The target is the von Hippel-Lindau disease tumor suppressor from Sarcopterygii, the substrate-recognition subunit of a ubiquitin ligase. Its sequence is: MPREPPRLRSVNSREPSSVIFCNRTCRRVLPFWVNFEGHPTPYRMLLPGTGRRMSSYLGHFWLFRDANTGDGLLVNQTELFVPTLNENGQPVFANITLPVYTLKERCLQVVRCLVKPEDYRKLDIVRSLYDDLEDHPDIQKDLRRLSLEYLENQVNKD

The starting design is a 65-residue minibinder: NPKPSEGDEKDDVPNLYFFSKDGKRLLPFKDLLAEYRRQNPGVSEKEAKKQLMDIIQKFWAEFQQ

Co-folded model of the target and the binder:
């Protein structure tokens, strides 16, 4: 029987953590909670330039995506947010910002907005770019990568 | 085993009401009120002050728990 790879998942909700999600982008942001089984669970979309109070827990995992395109976003300058203890009664801030996309990545994003997927291969561009265009943002793929990176980081700390 | 919960959509607020991570950006009430009135032109100055003060007080009360 095939073995399932290790999966990042939120631990049981024991210690509460008050959090503020701050969308500091011009994008409509979709927050995703990685549930107890490791599946991304969407929460309510957060409008550009707005903040929302959240009640989360220690050991929970969050990531943030453009609600329209699925483009990955940063939270506190990284890809995963993990609520920590509230110190001095203060909430933990999750500041959501745009990554610095490479020129290539930004161009792919623009083309995907202007051209339907069935029309990509009609463009007069380098052939390898067709595959890049078709490789749309994929939260499940990203979570698998992040799971491996997070677990490797925990081992290296030892 | 509770799931994370979020406030109602009506409780979402513009980020200008929150301190930055470094705590250095605090707008004077006058500037906040001017921006609030620009976003809510149908509201009298007196009512705008009241609404903005309520928002600020709710924000600070939640941080003092």
């Amino acid at each position: 029987m095939p073995r399932e790879p290790p999966r990042l998942r939120s631990v049981n909700s024991r210690e509460p953590s008050s959090v503020i999600f701050c969308n500091r982008t011009c994008r409509r942001v979709l927050p995703f909670w990685v549930n107890f089984e490791g599946h991304p669970t969407p929460y309510r979309m957060l409008l550009p330039g707005t903040g929302r109070r959240m009640s989360s827990y220690l050991g929970h995992f969050w990531l943030f995506r453009d609600a329209n395109t699925g483009d990955g976003l940063l939270v506190n300058q990284t890809e995963l947010f993990v609520p920590t203890l509230n110190e001095n009664g203060q909430p933990v801030f999750a500041n959501i910002t745009l990554p610095v996309y490479t020129l290539k990545e930004r161009c792919l994003q623009v083309v995907r907005c202007l051209v339907k997927p069935e029309d990509y291969r009609k463009l007069d561009i380098v052939r390898s770019l067709y595959d890049d265009l078709e490789d749309h943002p994929d939260i499940q793929k990203d979570l698998r990568r992040l799971s491996l990176e997070y677990l490797e980081n925990q081992v290296n700390k030892d | 085993n509770p799931k994370p919960s979020e406030g109602d959509e009506k409780d979402d607020v513009p980020n200008l009401y929150f301190f930055s991570k470094d705590g250095k950006r605090l707008l004077p009430f006058k500037d906040l009120l001017a921006e609030y009135r620009r976003q809510n032109p149908g509201v009298s100055e007196k009512e705008a002050k009241k609404q903005l003060m309520d928002i600020i007080q709710k924000f600070w009360a939640e941080f003092q728990q």

The site spans target strands, including Ile20 to Asn23 and Gly49 to Tyr57, and neighbouring loops, which together present aromatic side chains, arginines and exposed backbone. All structures and outcomes here come from computational prediction, and none from experiment. Each variant carries one or two swaps in the binder and is compared with the template, the best design up to that point.

For E6A with N15L, the prediction is essentially unchanged binding. Binder Ala6 gives up the glutamate's salt bridge to target Arg52 and its hydrogen bond to the Arg44 backbone. Binder Leu15 loses the asparagine's side-chain hydrogen bonds but still pairs with the backbone of target Gly49 and adds packing against Arg24. The losses may be minor or offset, and neither swap is kept.

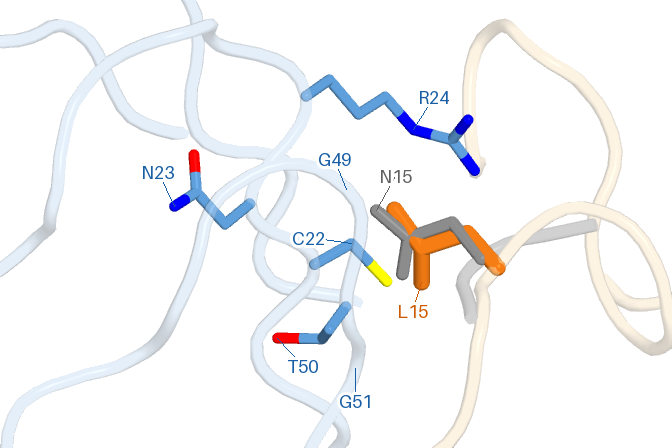
N15L beside target Cys22 to Arg24 and Gly49 to Gly51, with the old side chain gray, the new one orange and target residues blue. In every panel, a dashed line is a polar contact in that particular model; the text goes by what most predictions agree on, which may be fewer bonds.

With E6Y and F59Q, the modelled grip tightens greatly, and this variant becomes the template. Binder Tyr6 trades the salt bridge for packing against target Phe21, while position 59, in the second helix, makes no steady target contact before or after. The binder also shifts: its Gly7, Asp8 and Val13 lose backbone hydrogen bonds, and its Asn15 and Tyr17 now pair with the backbones of target Arg53 and Gly51. This new strand register may underlie the gain, though the comparison cannot assign it to either swap.

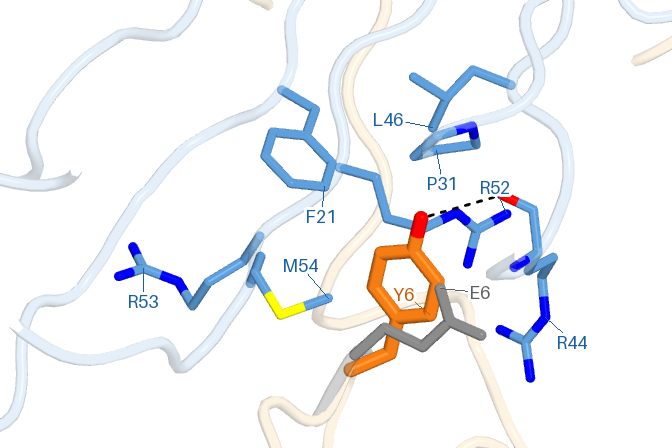
E6Y among target residues including Phe21, Arg44, Arg52 and Met54.

N15D brings a loss of predicted affinity and is set aside. Binder Asp15 keeps both the backbone pairing and the packing with target Arg53, and binder Leu16 gains contact with target Arg52. These contacts do not explain the decline.

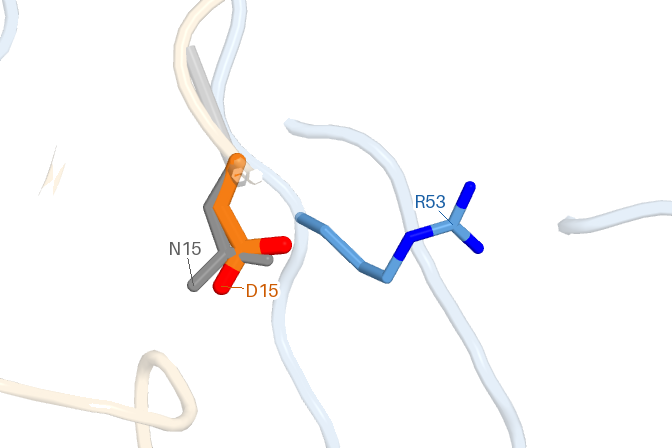
N15D next to target Arg53.

The reversion Y6E is expected to come out ahead of the template, and replaces it. Binder Glu6 gives up the ring's contacts with target Phe21 and Arg52 but retains those with Tyr43, Arg44 and Met54. An acid may suit these arginine-rich surroundings better than a bulky ring. The template now differs from the start only by F59Q, which therefore accounts for the improvement, presumably through an indirect effect on the binder's fold or placement.

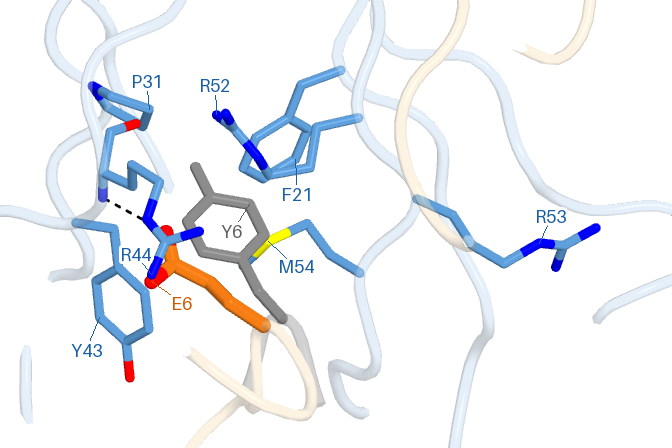
Y6E with target residues including Phe21, Tyr43, Arg44, Arg52 and Met54.

The computed consequence of F19N is much worse binding. Phe19, on the binder's first strand, lies against target Arg24 and Gly49 and pairs with the Gly49 backbone, whereas Asn19 offers only a hydrogen bond to Arg24. The binder shifts and loses the pairing at its positions 15 and 17, suggesting that the ring holds the strand in register. Phe19 stays.

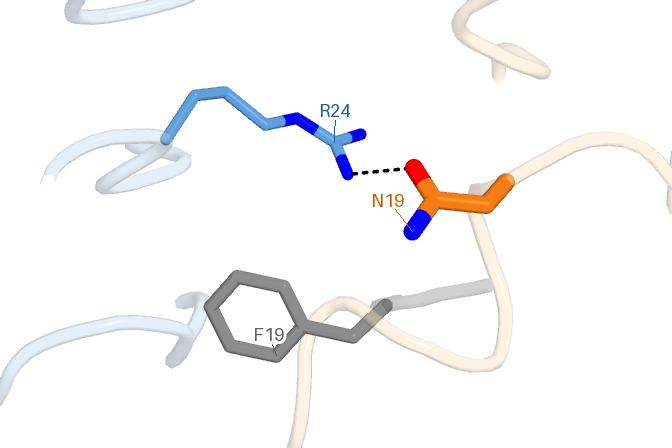
F19N near target Arg24, with the old binder laid onto the new pose.

For I56H, the prediction is greatly enhanced binding, and the swap enters the template. Binder Ile56 has no lasting target contact, but the histidine reaches from the second helix to rest on target Gly49 and hydrogen-bond to its backbone. Glycine leaves its backbone accessible to a polar ring, and this gain apparently outweighs the lost contact between binder Gln57 and target Leu47.

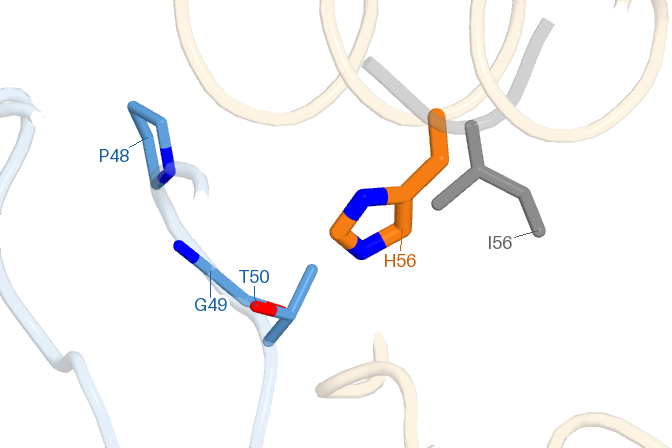
I56H beside target Pro48, Gly49 and Thr50.

The modelled grip of the E6D variant neither tightens nor loosens, so the template stands. Binder Asp6 preserves the contacts with target Tyr43, Arg44 and Met54 and adds a salt bridge to Arg44. Surface ion pairs often yield little because they compete with water, which may apply here.

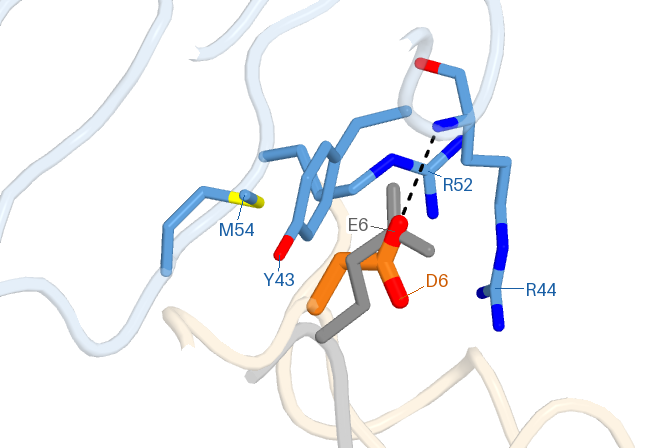
E6D among target Tyr43, Arg44, Arg52 and Met54.

P2L leaves predicted affinity at parity and is not adopted. Binder Leu2 keeps the backbone hydrogen bond to target Ser13 and the contact with Tyr57, but no longer nestles against Ser13. Binder Asn1 loses its hydrogen bond to target Asn12, and binder His56 its packing on target Gly49, at no evident net cost.

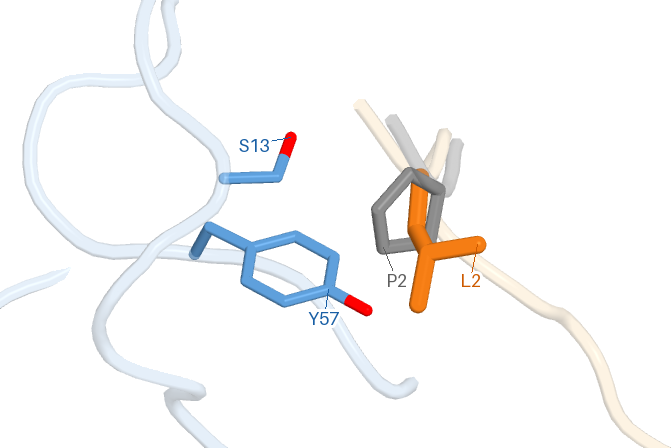
P2L with target Ser13 and Tyr57.

F18L with F63L is expected to finish level with the template, which is retained. Binder Leu18 touches target Thr50 as the phenylalanine does, and binder position 63 has no steady partner in either form. Neither ring seems necessary in this pose.

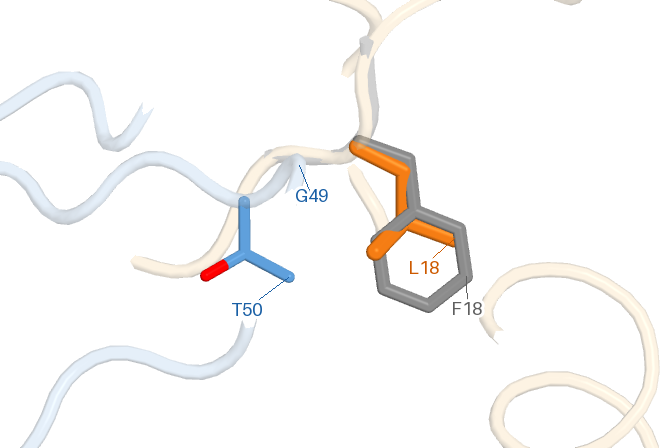
F18L beside target Gly49 and Thr50.

With G23D, computed binding worsens sharply, and the swap is dropped. The backbone of Gly23, in a binder loop, hydrogen-bonds to target Arg24, while Asp23 holds no stable contact. Glycine can adopt backbone angles that are costly for other residues, so the loop may need it to present that bond.

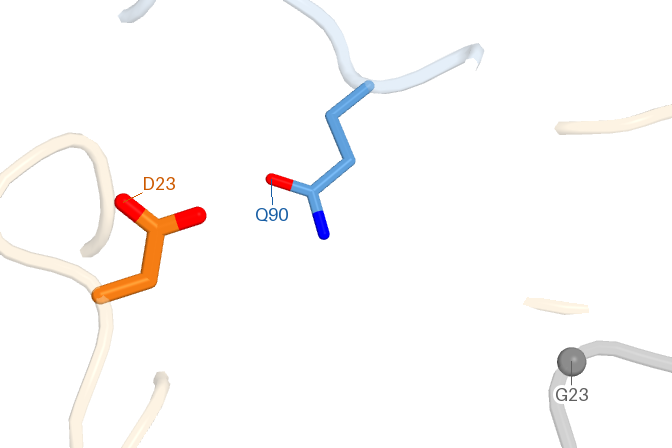
G23D near target Gln90, with the old binder laid onto the new pose.

For F19E, the prediction is greatly reduced binding, and the template is unchanged. Binder Glu19 loses the ring's packing against target Cys22, Arg24 and Gly49, together with the backbone pairing, and forms no salt bridge to Arg24 in return. The binder again shifts, separating its Asn15 from target Arg53. Both polar replacements thus point to a need for a large nonpolar surface here.

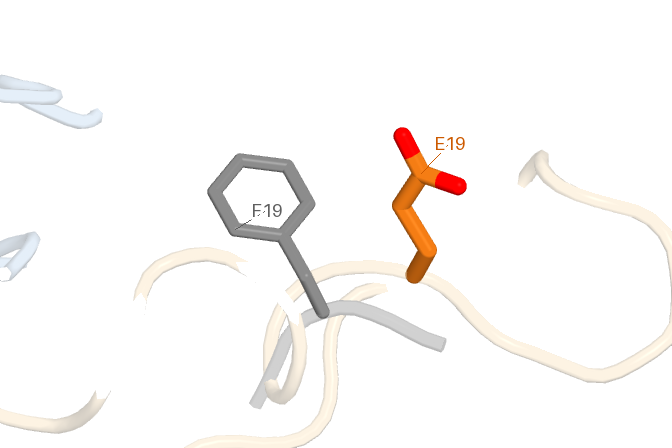
F19E with the old binder laid onto the new pose and no target residue close enough to draw.

The modelled grip of the W60N variant loosens markedly, so the tryptophan stays. From the second helix, binder Trp60 covers target Arg24, Pro48 and Gly49 and hydrogen-bonds to the Thr25 backbone. Asn60 manages only a bond to the target's Pro48 backbone. Although binder Gln57 regains contact with target Leu47, this apparently cannot replace the broad face of the indole.

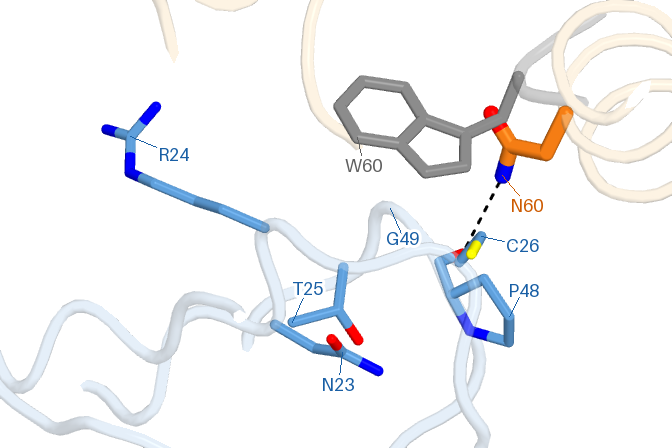
W60N among target Asn23 to Cys26, Pro48 and Gly49.

E6D with F18Y gives about the same predicted affinity, and neither is carried forward. Binder Asp6 again adds a salt bridge to target Arg44, and binder Tyr18 lies against target Thr50 as phenylalanine does, its hydroxyl finding no target partner.

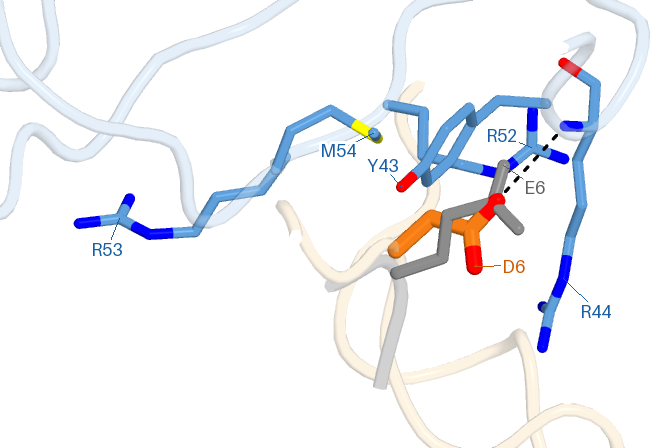
E6D with target Tyr43, Arg44 and Arg52 to Met54.

P2L with S5T is expected to match the template and does not displace it. Binder Leu2 again sheds packing on target Ser13, as binder His56 does on target Gly49. Binder Thr5 preserves the serine's pairing with target Ser55, a bond between backbones that plausibly tolerates an extra methyl group.

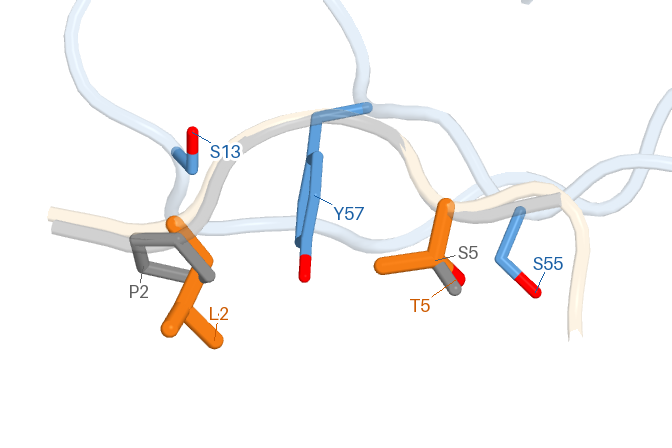
P2L and S5T with target Ser13, Ser55 and Tyr57.

The computed consequence of Y17L is far poorer binding, so the tyrosine is retained. In the template, binder Tyr17 lies over target Ile20 and Gly51 and pairs with the Gly51 backbone. The variant cannot be placed reliably, leaving its contacts unknown. A flat ring may cover the glycine in a way that branched leucine cannot.

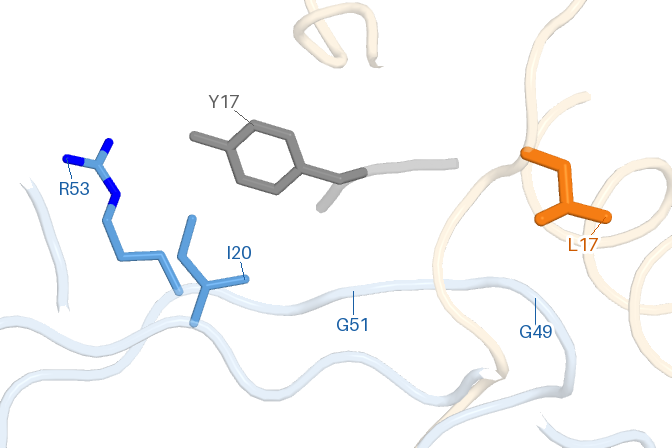
Y17L laid onto the template's pose, with target Ile20, Gly49, Gly51 and Arg53.

For N15Q, the prediction is no appreciable change in binding, and the template stands. Binder Gln15 maintains the backbone pairing and packing with target Arg53. Since aspartate keeps these too yet fares worse, charge may matter more than length here.

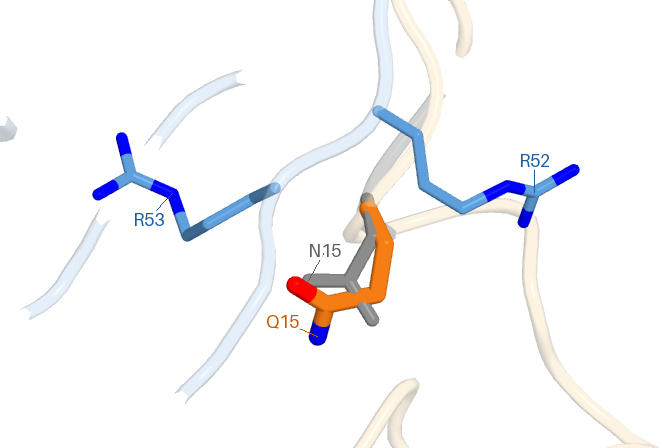
N15Q beside target Arg52 and Arg53.

With N1M and D12Y, the modelled grip holds steady, and neither swap is kept. Binder Met1 loses hydrogen bonds to target Asn12 and Ser13 but rests against both and Phe36. Binder Tyr12 forfeits salt bridges to target Arg44 and Arg52 and only grazes Arg44. Unless the swaps offset each other, these polar contacts seem to contribute little.

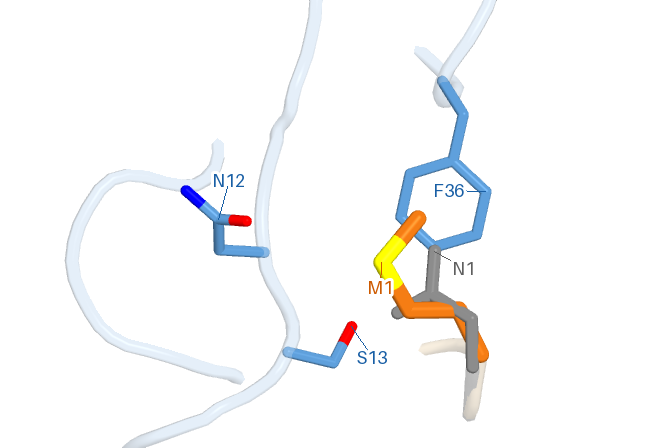
N1M with target Asn12, Ser13 and Phe36.

E6H with L26F brings a large loss of predicted affinity and is discarded. In the template, binder Glu6 contacts target Tyr43, Arg44 and Met54, and Leu26, on the binder's second strand, meets target Ile20. No reliable pose emerges for the variant. Histidine may suit the nearby arginines poorly, or phenylalanine may crowd the interface, but the effects cannot be separated.

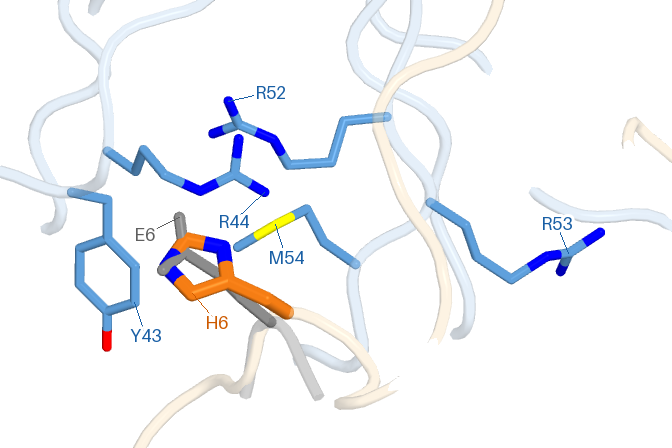
E6H with target Tyr43, Arg44 and Arg52 to Met54.

The best design overall carries F59Q and I56H, has a confidently modelled interface and is predicted to bind far better than the start: NPKPSEGDEKDDVPNLYFFSKDGKRLLPFKDLLAEYRRQNPGVSEKEAKKQLMDIHQKQWAEFQQ

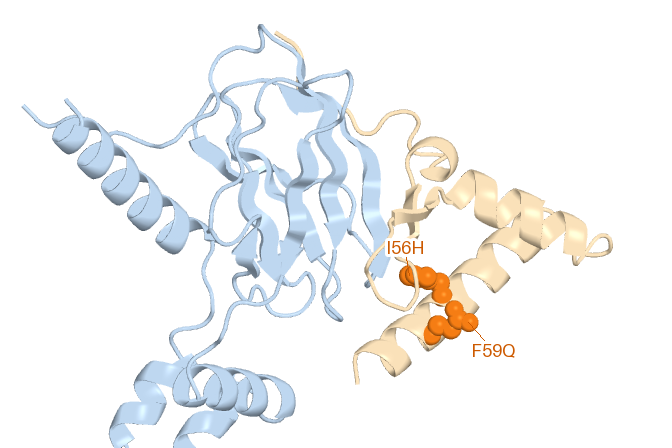
The final complex, with the target pale blue, the binder pale orange and the side chains from I56H and F59Q as orange spheres.

The predictions favor a binder that pairs its backbone with target Gly49, Gly51 and Arg53 and covers the adjoining surface with rings. On the binder, this means aromatic Tyr17 and Phe19 on the strand, a neutral amide at position 15, and Gly23 in the loop facing target Arg24. In the binder's second helix, they favor broad Trp60, hydrogen-bonding His56, and glutamine over phenylalanine at position 59, although it has no steady target contact. Either acid serves at binder position 6, while positions 1, 2, 5, 12, 18 and 63 tolerate the swaps tried. The predictions argue against asparagine or glutamate at 19, leucine at 17, asparagine at 60, aspartate at 15 or 23, tyrosine at 6, and the combination of E6H with L26F.